Designing a minibinder against a Fiersviridae coat protein

Our target was a coat protein from the Fiersviridae, a family of small RNA phages. The site lay mainly on its strands and neighbouring loops, and the binder was a helical protein of 90 residues.

The target sequence: MPAIAPLVLNDGQATPVAHTFSPVNIDAAGVARFADRSGGVAIGYPVVSYSQRAPTKGSRNYRMTVKVSTPILEQTSASTATGIQPAPTKAYEPLCNIEFVLPERSTLAQRKDLLAYVKNLLGNAIITSGVQDFESIY

The starting binder: SDEVTRLVYLLWDYLEKGRIDRAVRTLRRTMRESRREMRRGLRRARSGEEREMARDAFEYNRENLREIVKQYEKKFSRRQLRRARRLLNQ

Predicted complex (target, then binder):
Amino acid sequence: MPAIAPLVLNDGQATPVAHTFSPVNIDAAGVARFADRSGGVAIGYPVVSYSQRAPTKGSRNYRMTVKVSTPILEQTSASTATGIQPAPTKAYEPLCNIEFVLPERSTLAQRKDLLAYVKNLLGNAIITSGVQDFESIY
Amino acid sequence: SDEVTRLVYLLWDYLEKGRIDRAVRTLRRTMRESRREMRRGLRRARSGEEREMARDAFEYNRENLREIVKQYEKKFSRRQLRRARRLLNQ
């Protein structure tokens, strides 16, 4: 059984800040969940999940699914009539899903290359300008 | 696993606020729900590997809960800590 370890991930601000995503659970389907609790409101916790699925009869591939969500809470203020703070709600939720489909017969060298290309691609201007600035590649 | 996730978040919240009796009650619920999830996984398993995965997930979750309790143990009384440790060893 693997050691229980948090994920420490820098944010994307001008001066990056490290955030700790603490282990929440692994469910019976093998989905591991990690949460950054620094904001203090559970519906707003950034969450990373990771799962691996073994090959099936109809598909001789390992599949790894990565999901990252960063919920944004509605801004709230106390009612002037009562002074009571309303319960927080989620305004919207940026989300990323990544799936690796890796044939059982693939070599370690091939899998290393694929992972490296994905890692490097996410930092390339074609991706960053789209994701950060909504720029079209057209 | 949505219920287990909710209970772990609630457990953290009670621990942060120093509401340790509620945290211990929440820990009991979390262990119960995690065990139920394991049992459902065992019933649905189609192979020995899937059964092993369900058991390993439960053990991982139990060890994670032990680590959470350890991180906040200075807030527990001796009696509260003994109760929490007993729940985690069942």

Every structure and binding outcome here came from computational prediction, with nothing measured. Each design was built on, and compared with, the best so far, which we'll call the incumbent.

1. We began with E63K, in the binder's third helix, where Glu63 rested against the target's Ile4. As a result of the swap, predicted affinity was gained, giving us a new incumbent. Lys63 touched the same residue, so the contacts didn't explain the gain, though the reversed charge may have mattered.

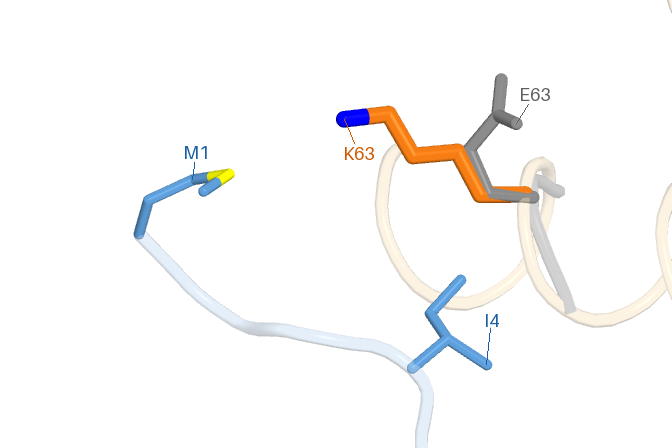
E63K beside the target's Met1 and Ile4, with the old side chain gray, the new one orange and target residues blue. Only one of the repeated predictions is pictured each time, with dashes for its possible hydrogen bonds; the discussion ignores those that don't recur across predictions.

2. Next door came N64L. Asn64 touched the target's Ile4 and Pro23 and hydrogen-bonded to the backbone of Pro23 and Val24. For this variant, predicted binding deteriorated. Leu64 kept only Pro23, and the binder's Lys63 left Ile4. Leucine's side chain cannot hydrogen-bond, which likely left that backbone without a partner.

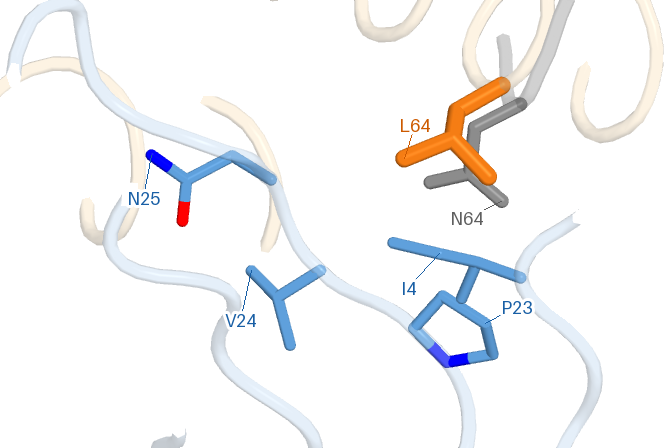
N64L with the target's Ile4, Pro23, Val24 and Asn25.

3. N61F changed another third-helix asparagine, which lay against the target's Asn25 and hydrogen-bonded to the backbone of Ile26. At a glance, the swap seemed to hurt modelled binding badly. No reliable pose emerged; presumably the ring was too bulky, and it could not replace the hydrogen bond.

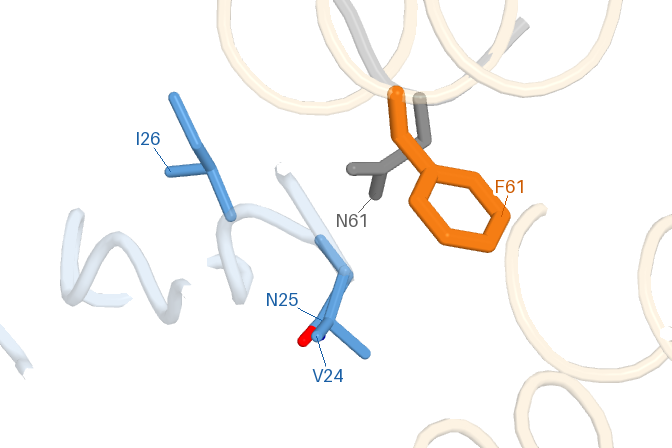
N61F, laid onto the incumbent's pose, near the target's Val24, Asn25 and Ile26.

4. Earlier in that helix, M53I replaced a methionine touching the target's Ala29 and Gly30. Basically, this pushed predicted binding upward, and the design became the incumbent. Ile53 contacted only Ala29. Perhaps a shorter, less flexible hydrophobic side chain settled more readily against this loop.

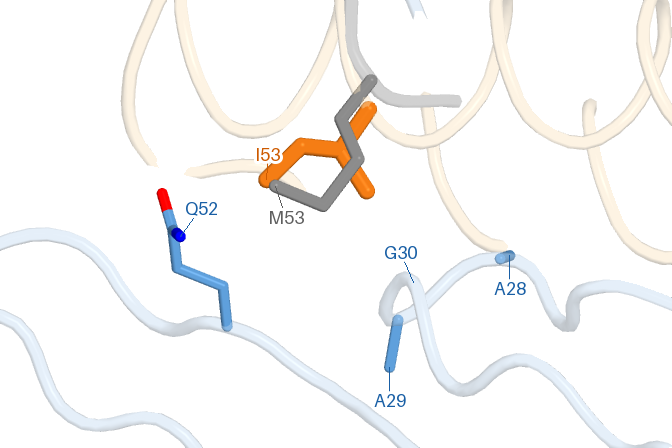
M53I with the target's Ala28, Ala29 and Gly30.

5. This design combined Y9G, E49S and I53K. Tyr9, in the first helix, nestled among the target's Val24, Ala35, Ala42 and Tyr45; in the third, Glu49 grazed Ala54 and Ile53 met Ala29. Once these swaps were introduced, the modelled interaction weakened sharply, with no dependable pose. Losing the ring was a plausible cause, but no swap was isolated.

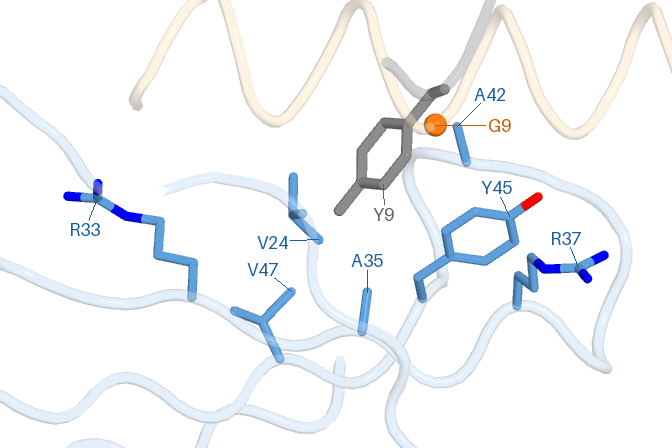
Y9G with the target's Val24, Ala35, Ala42 and Tyr45.

6. Then came E49R, I53F and Y60F, all in the third helix. Glu49 brushed the target's Ala54, Ile53 touched Ala29, and Tyr60 covered Ile4, Pro23 and Ile26. This form was predicted to grip far less tightly. Arg49 still brushed Ala54, Phe53 shifted to Gly30, and Phe60 kept only Ile26. The binder's Thr5 also lost its hydrogen bond to Arg33, and its Glu37 left Asp27, suggesting a wider shift that we couldn't pin on one swap.

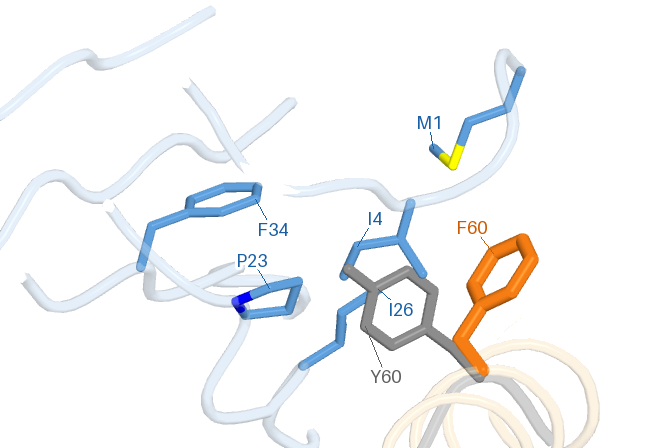
Y60F with the target's Ile4, Pro23 and Ile26.

7. W12I altered the first helix, where Trp12 spanned the target's Ser22, Val24 and Arg37. As a result, much predicted affinity was lost. Ile12 reached only Arg37, and the binder's Glu16 lost its salt bridge to that arginine. The broad indole had probably both covered the strand and steadied the arginine.

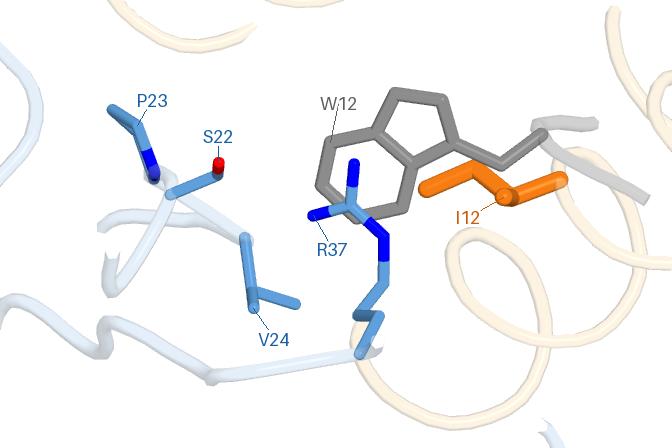
W12I with the target's Ser22, Val24 and Arg37.

8. I53W, N61K and N64Y arrived together. Ile53 touched the target's Ala29, while the binder's Asn61 and Asn64 hydrogen-bonded to the backbone of Ile26, Pro23 and Val24. For this variant, computed binding deteriorated severely, and no pose was trustworthy. Replacing both asparagines with larger residues likely mattered, though the tryptophan could have contributed.

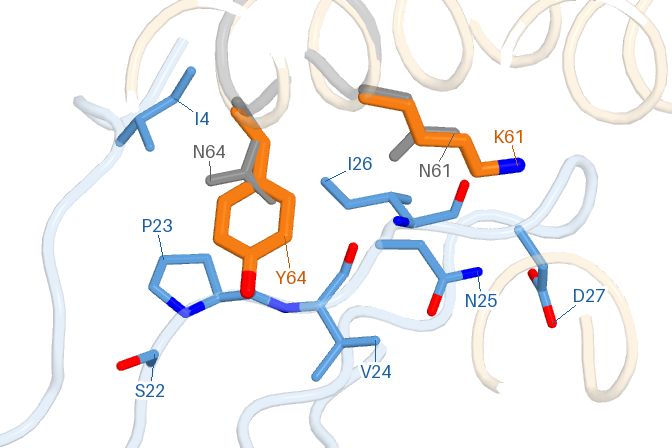
N64Y and N61K, laid onto the incumbent's pose, along the target's Pro23 to Ile26.

9. With Y9I we returned to the tyrosine lying among the target's Val24, Ala35, Ala42 and Tyr45. In short, the swap seemed very harmful to predicted binding. Ile9 retained only Tyr45, and the binder's Thr5 lost its hydrogen bond to Arg33. Being hydrophobic was apparently not enough without a ring's reach.

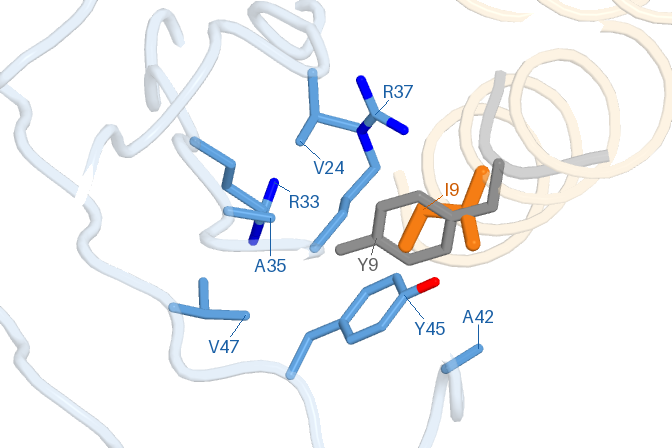
Y9I with the target's Val24, Ala35, Ala42 and Tyr45.

10. T5L, Y9F and E16D all fell in the first helix. Thr5 touched the target's Val24 and hydrogen-bonded to Asn25 and Arg33, Tyr9 occupied its hydrophobic patch, and Glu16 paired with Arg37. Together they pushed modelled binding upward, and all joined the incumbent. Leu5 lay against Val24 and Arg33, Phe9 kept the tyrosine's contacts, and Asp16 preserved the salt bridge. Extra nonpolar packing may have outweighed the lost hydrogen bonds, but we couldn't credit any single swap.

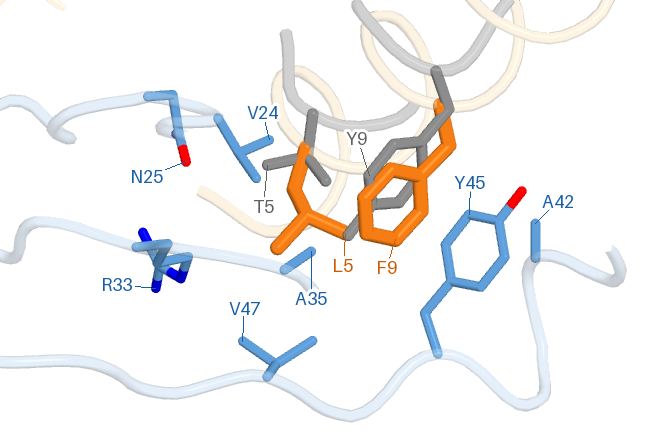
Y9F and T5L with the target's Val24, Arg33, Ala35, Ala42 and Tyr45.

11. W12V revisited the tryptophan covering the target's Ser22, Val24 and Arg37. Once it was introduced, the predicted interaction weakened greatly. Val12 touched only Arg37. The binder's Phe9 picked up that arginine, but its Asp16 lost the salt bridge and its Lys63 left Ile4. Like isoleucine, valine was probably too small.

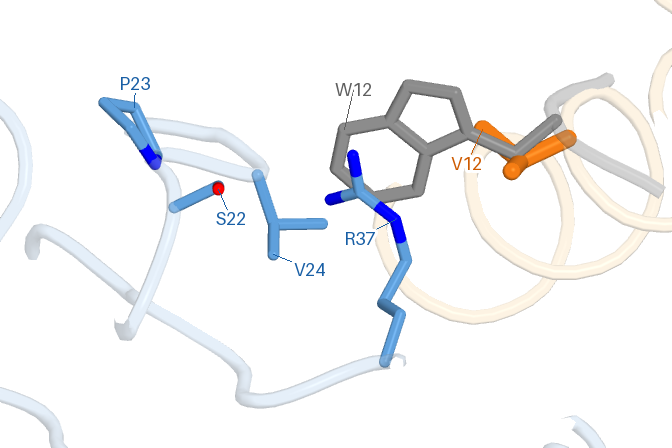
W12V with the target's Ser22, Val24 and Arg37.

12. In the second helix, E37N replaced a glutamate lying against the target's Asp27 and Ala28, close to the aspartate's like charge. This form gripped far less tightly in the prediction. Asn37 merely skimmed Ala28. Removing a repulsion ought to help, so perhaps glutamate's longer reach and helix-forming tendency counted for more.

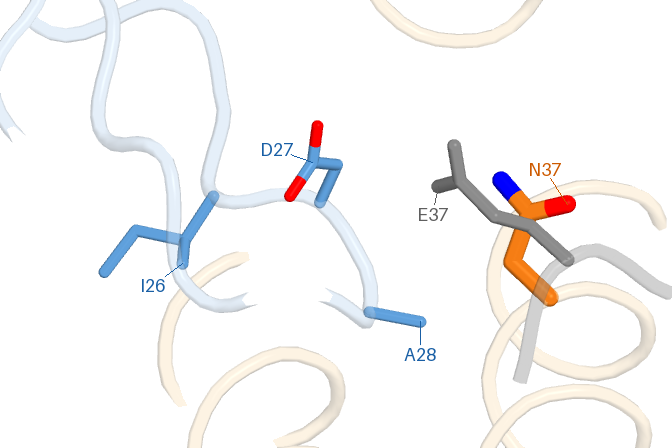
E37N with the target's Ile26, Asp27 and Ala28.

13. N61Y took us back to the asparagine that touched the target's Asn25 and bonded to Ile26's backbone. As a result of this swap, computed affinity fell steeply, with no convincing pose. Tyrosine can hydrogen-bond, but its hydroxyl probably sat too far out. As with phenylalanine, bulk seemed unwelcome.

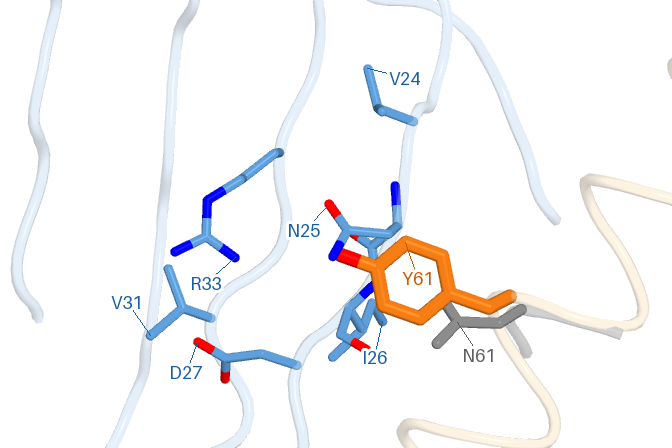
N61Y, laid onto the incumbent's pose, near the target's Val24, Asn25 and Ile26.

14. Y60R changed the third-helix ring resting on the target's Ile4 and Ile26. For this variant, binding was predicted to deteriorate. Arg60 kept both contacts and added Met1, while the binder's Lys63 lost Ile4. A flexible, charged side chain likely suited the isoleucines less well than tyrosine did.

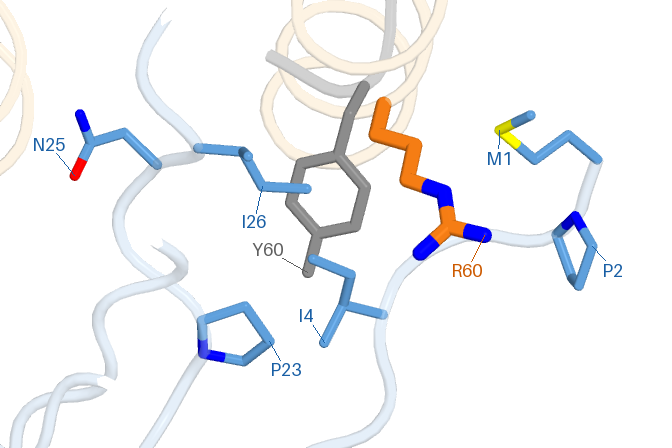
Y60R with the target's Met1, Ile4 and Ile26.

15. Near the start of the first helix, V4F replaced a valine touching the target's Asn25. The short version: it seemed to hurt computed binding considerably. Phe4 still met Asn25, but the binder's Lys63 left Ile4, and its Tyr60 gained hydrogen bonds to the backbone of Pro2 and Ala3. The larger ring may have forced a rearrangement that those bonds couldn't repay.

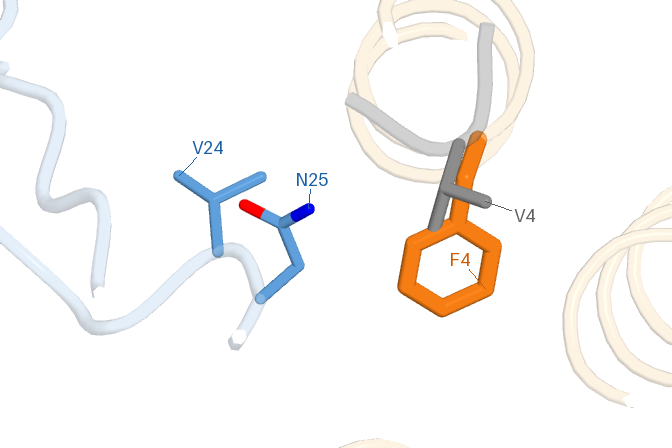
V4F with the target's Val24 and Asn25.

16. Y72F removed the hydroxyl from a third-helix tyrosine that only grazed the target's Arg37. Basically, it pushed predicted binding far downward, leaving no credible pose. So faint a contact didn't explain this; the hydroxyl may have supported the binder's own fold.

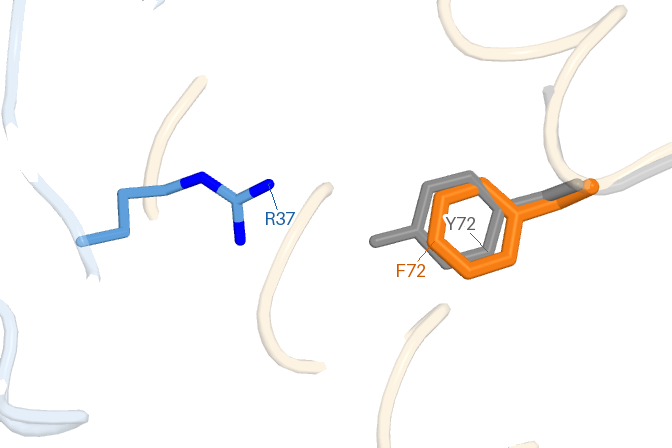
Y72F, laid onto the incumbent's pose, near the target's Arg37.

17. L5I, M38P and K63Y touched each helix in turn. Leu5 met the target's Val24 and Arg33, Met38 brushed Ala28, and Lys63 rested on Ile4. Once they were introduced, the modelled interaction weakened drastically. Ile5 kept both partners, but Pro38 and Tyr63 made no lasting contact, and the binder's Val4 left Asn25. Proline disrupts helices, making it a suspect, though it was never tried alone.

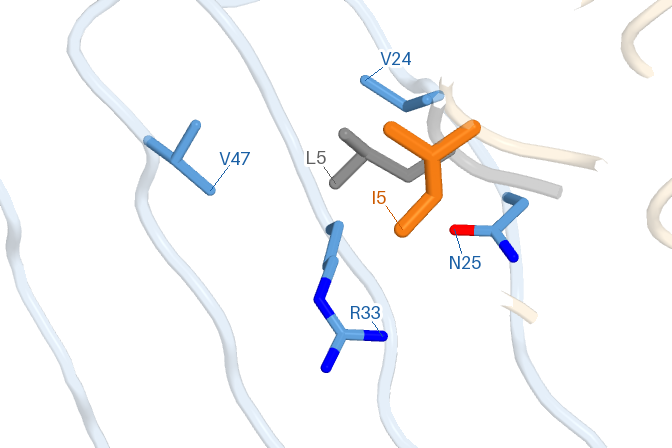
L5I with the target's Val24, Asn25 and Arg33.

18. F9E replaced the first-helix ring sitting among the target's Val24, Ala35, Ala42 and Tyr45. This form was expected to grip much less tightly, and no reliable pose was found. Burying a charge in that nonpolar patch, while giving up the ring, was probably costly.

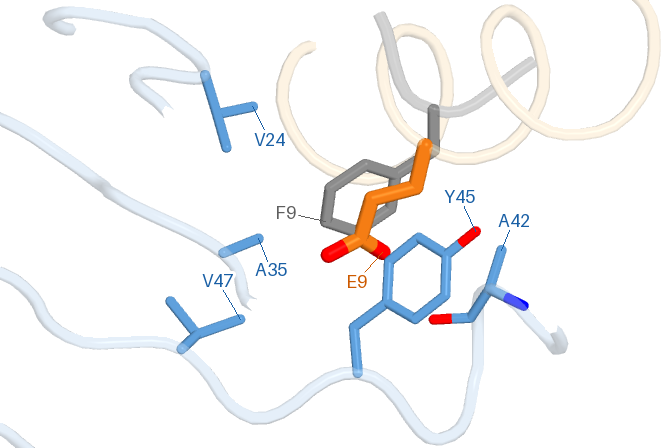
F9E with the target's Val24, Ala35, Ala42 and Tyr45.

The best design overall was therefore design 10, carrying T5L, Y9F, E16D, M53I and E63K. It was predicted to bind far better than the start, with a confidently modelled interface.

Its sequence: SDEVLRLVFLLWDYLDKGRIDRAVRTLRRTMRESRREMRRGLRRARSGEEREIARDAFEYNRKNLREIVKQYEKKFSRRQLRRARRLLNQ

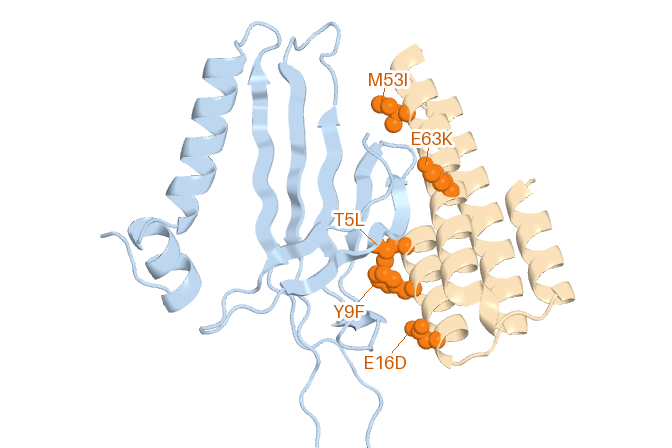
The final complex, with the target pale blue, the binder pale orange and the side chains changed from the start as orange spheres.

So what did this target want? The predictions favored aromatic rings in the binder's first helix: phenylalanine or tyrosine at 9 for the patch around the target's Ala35 and Tyr45, and tryptophan at 12 across Val24 and Arg37. Nearby, they favored a small valine at binder position 4 and accepted leucine at 5, with an acid at 16 pairing with the target's Arg37.

In the third helix, they favored asparagines at 61 and 64 to hydrogen-bond with the target's backbone, tyrosine at 60 over its Ile4 and Ile26, isoleucine at 53 and lysine at 63. They also favored keeping the binder's Glu37 and Tyr72, for less obvious reasons. The changes to avoid were shrinking the rings at 9 and 12, placing charge at 9 or 60, adding bulk at 4 or 61, giving up the backbone hydrogen bonds and, more tentatively, putting proline into a helix.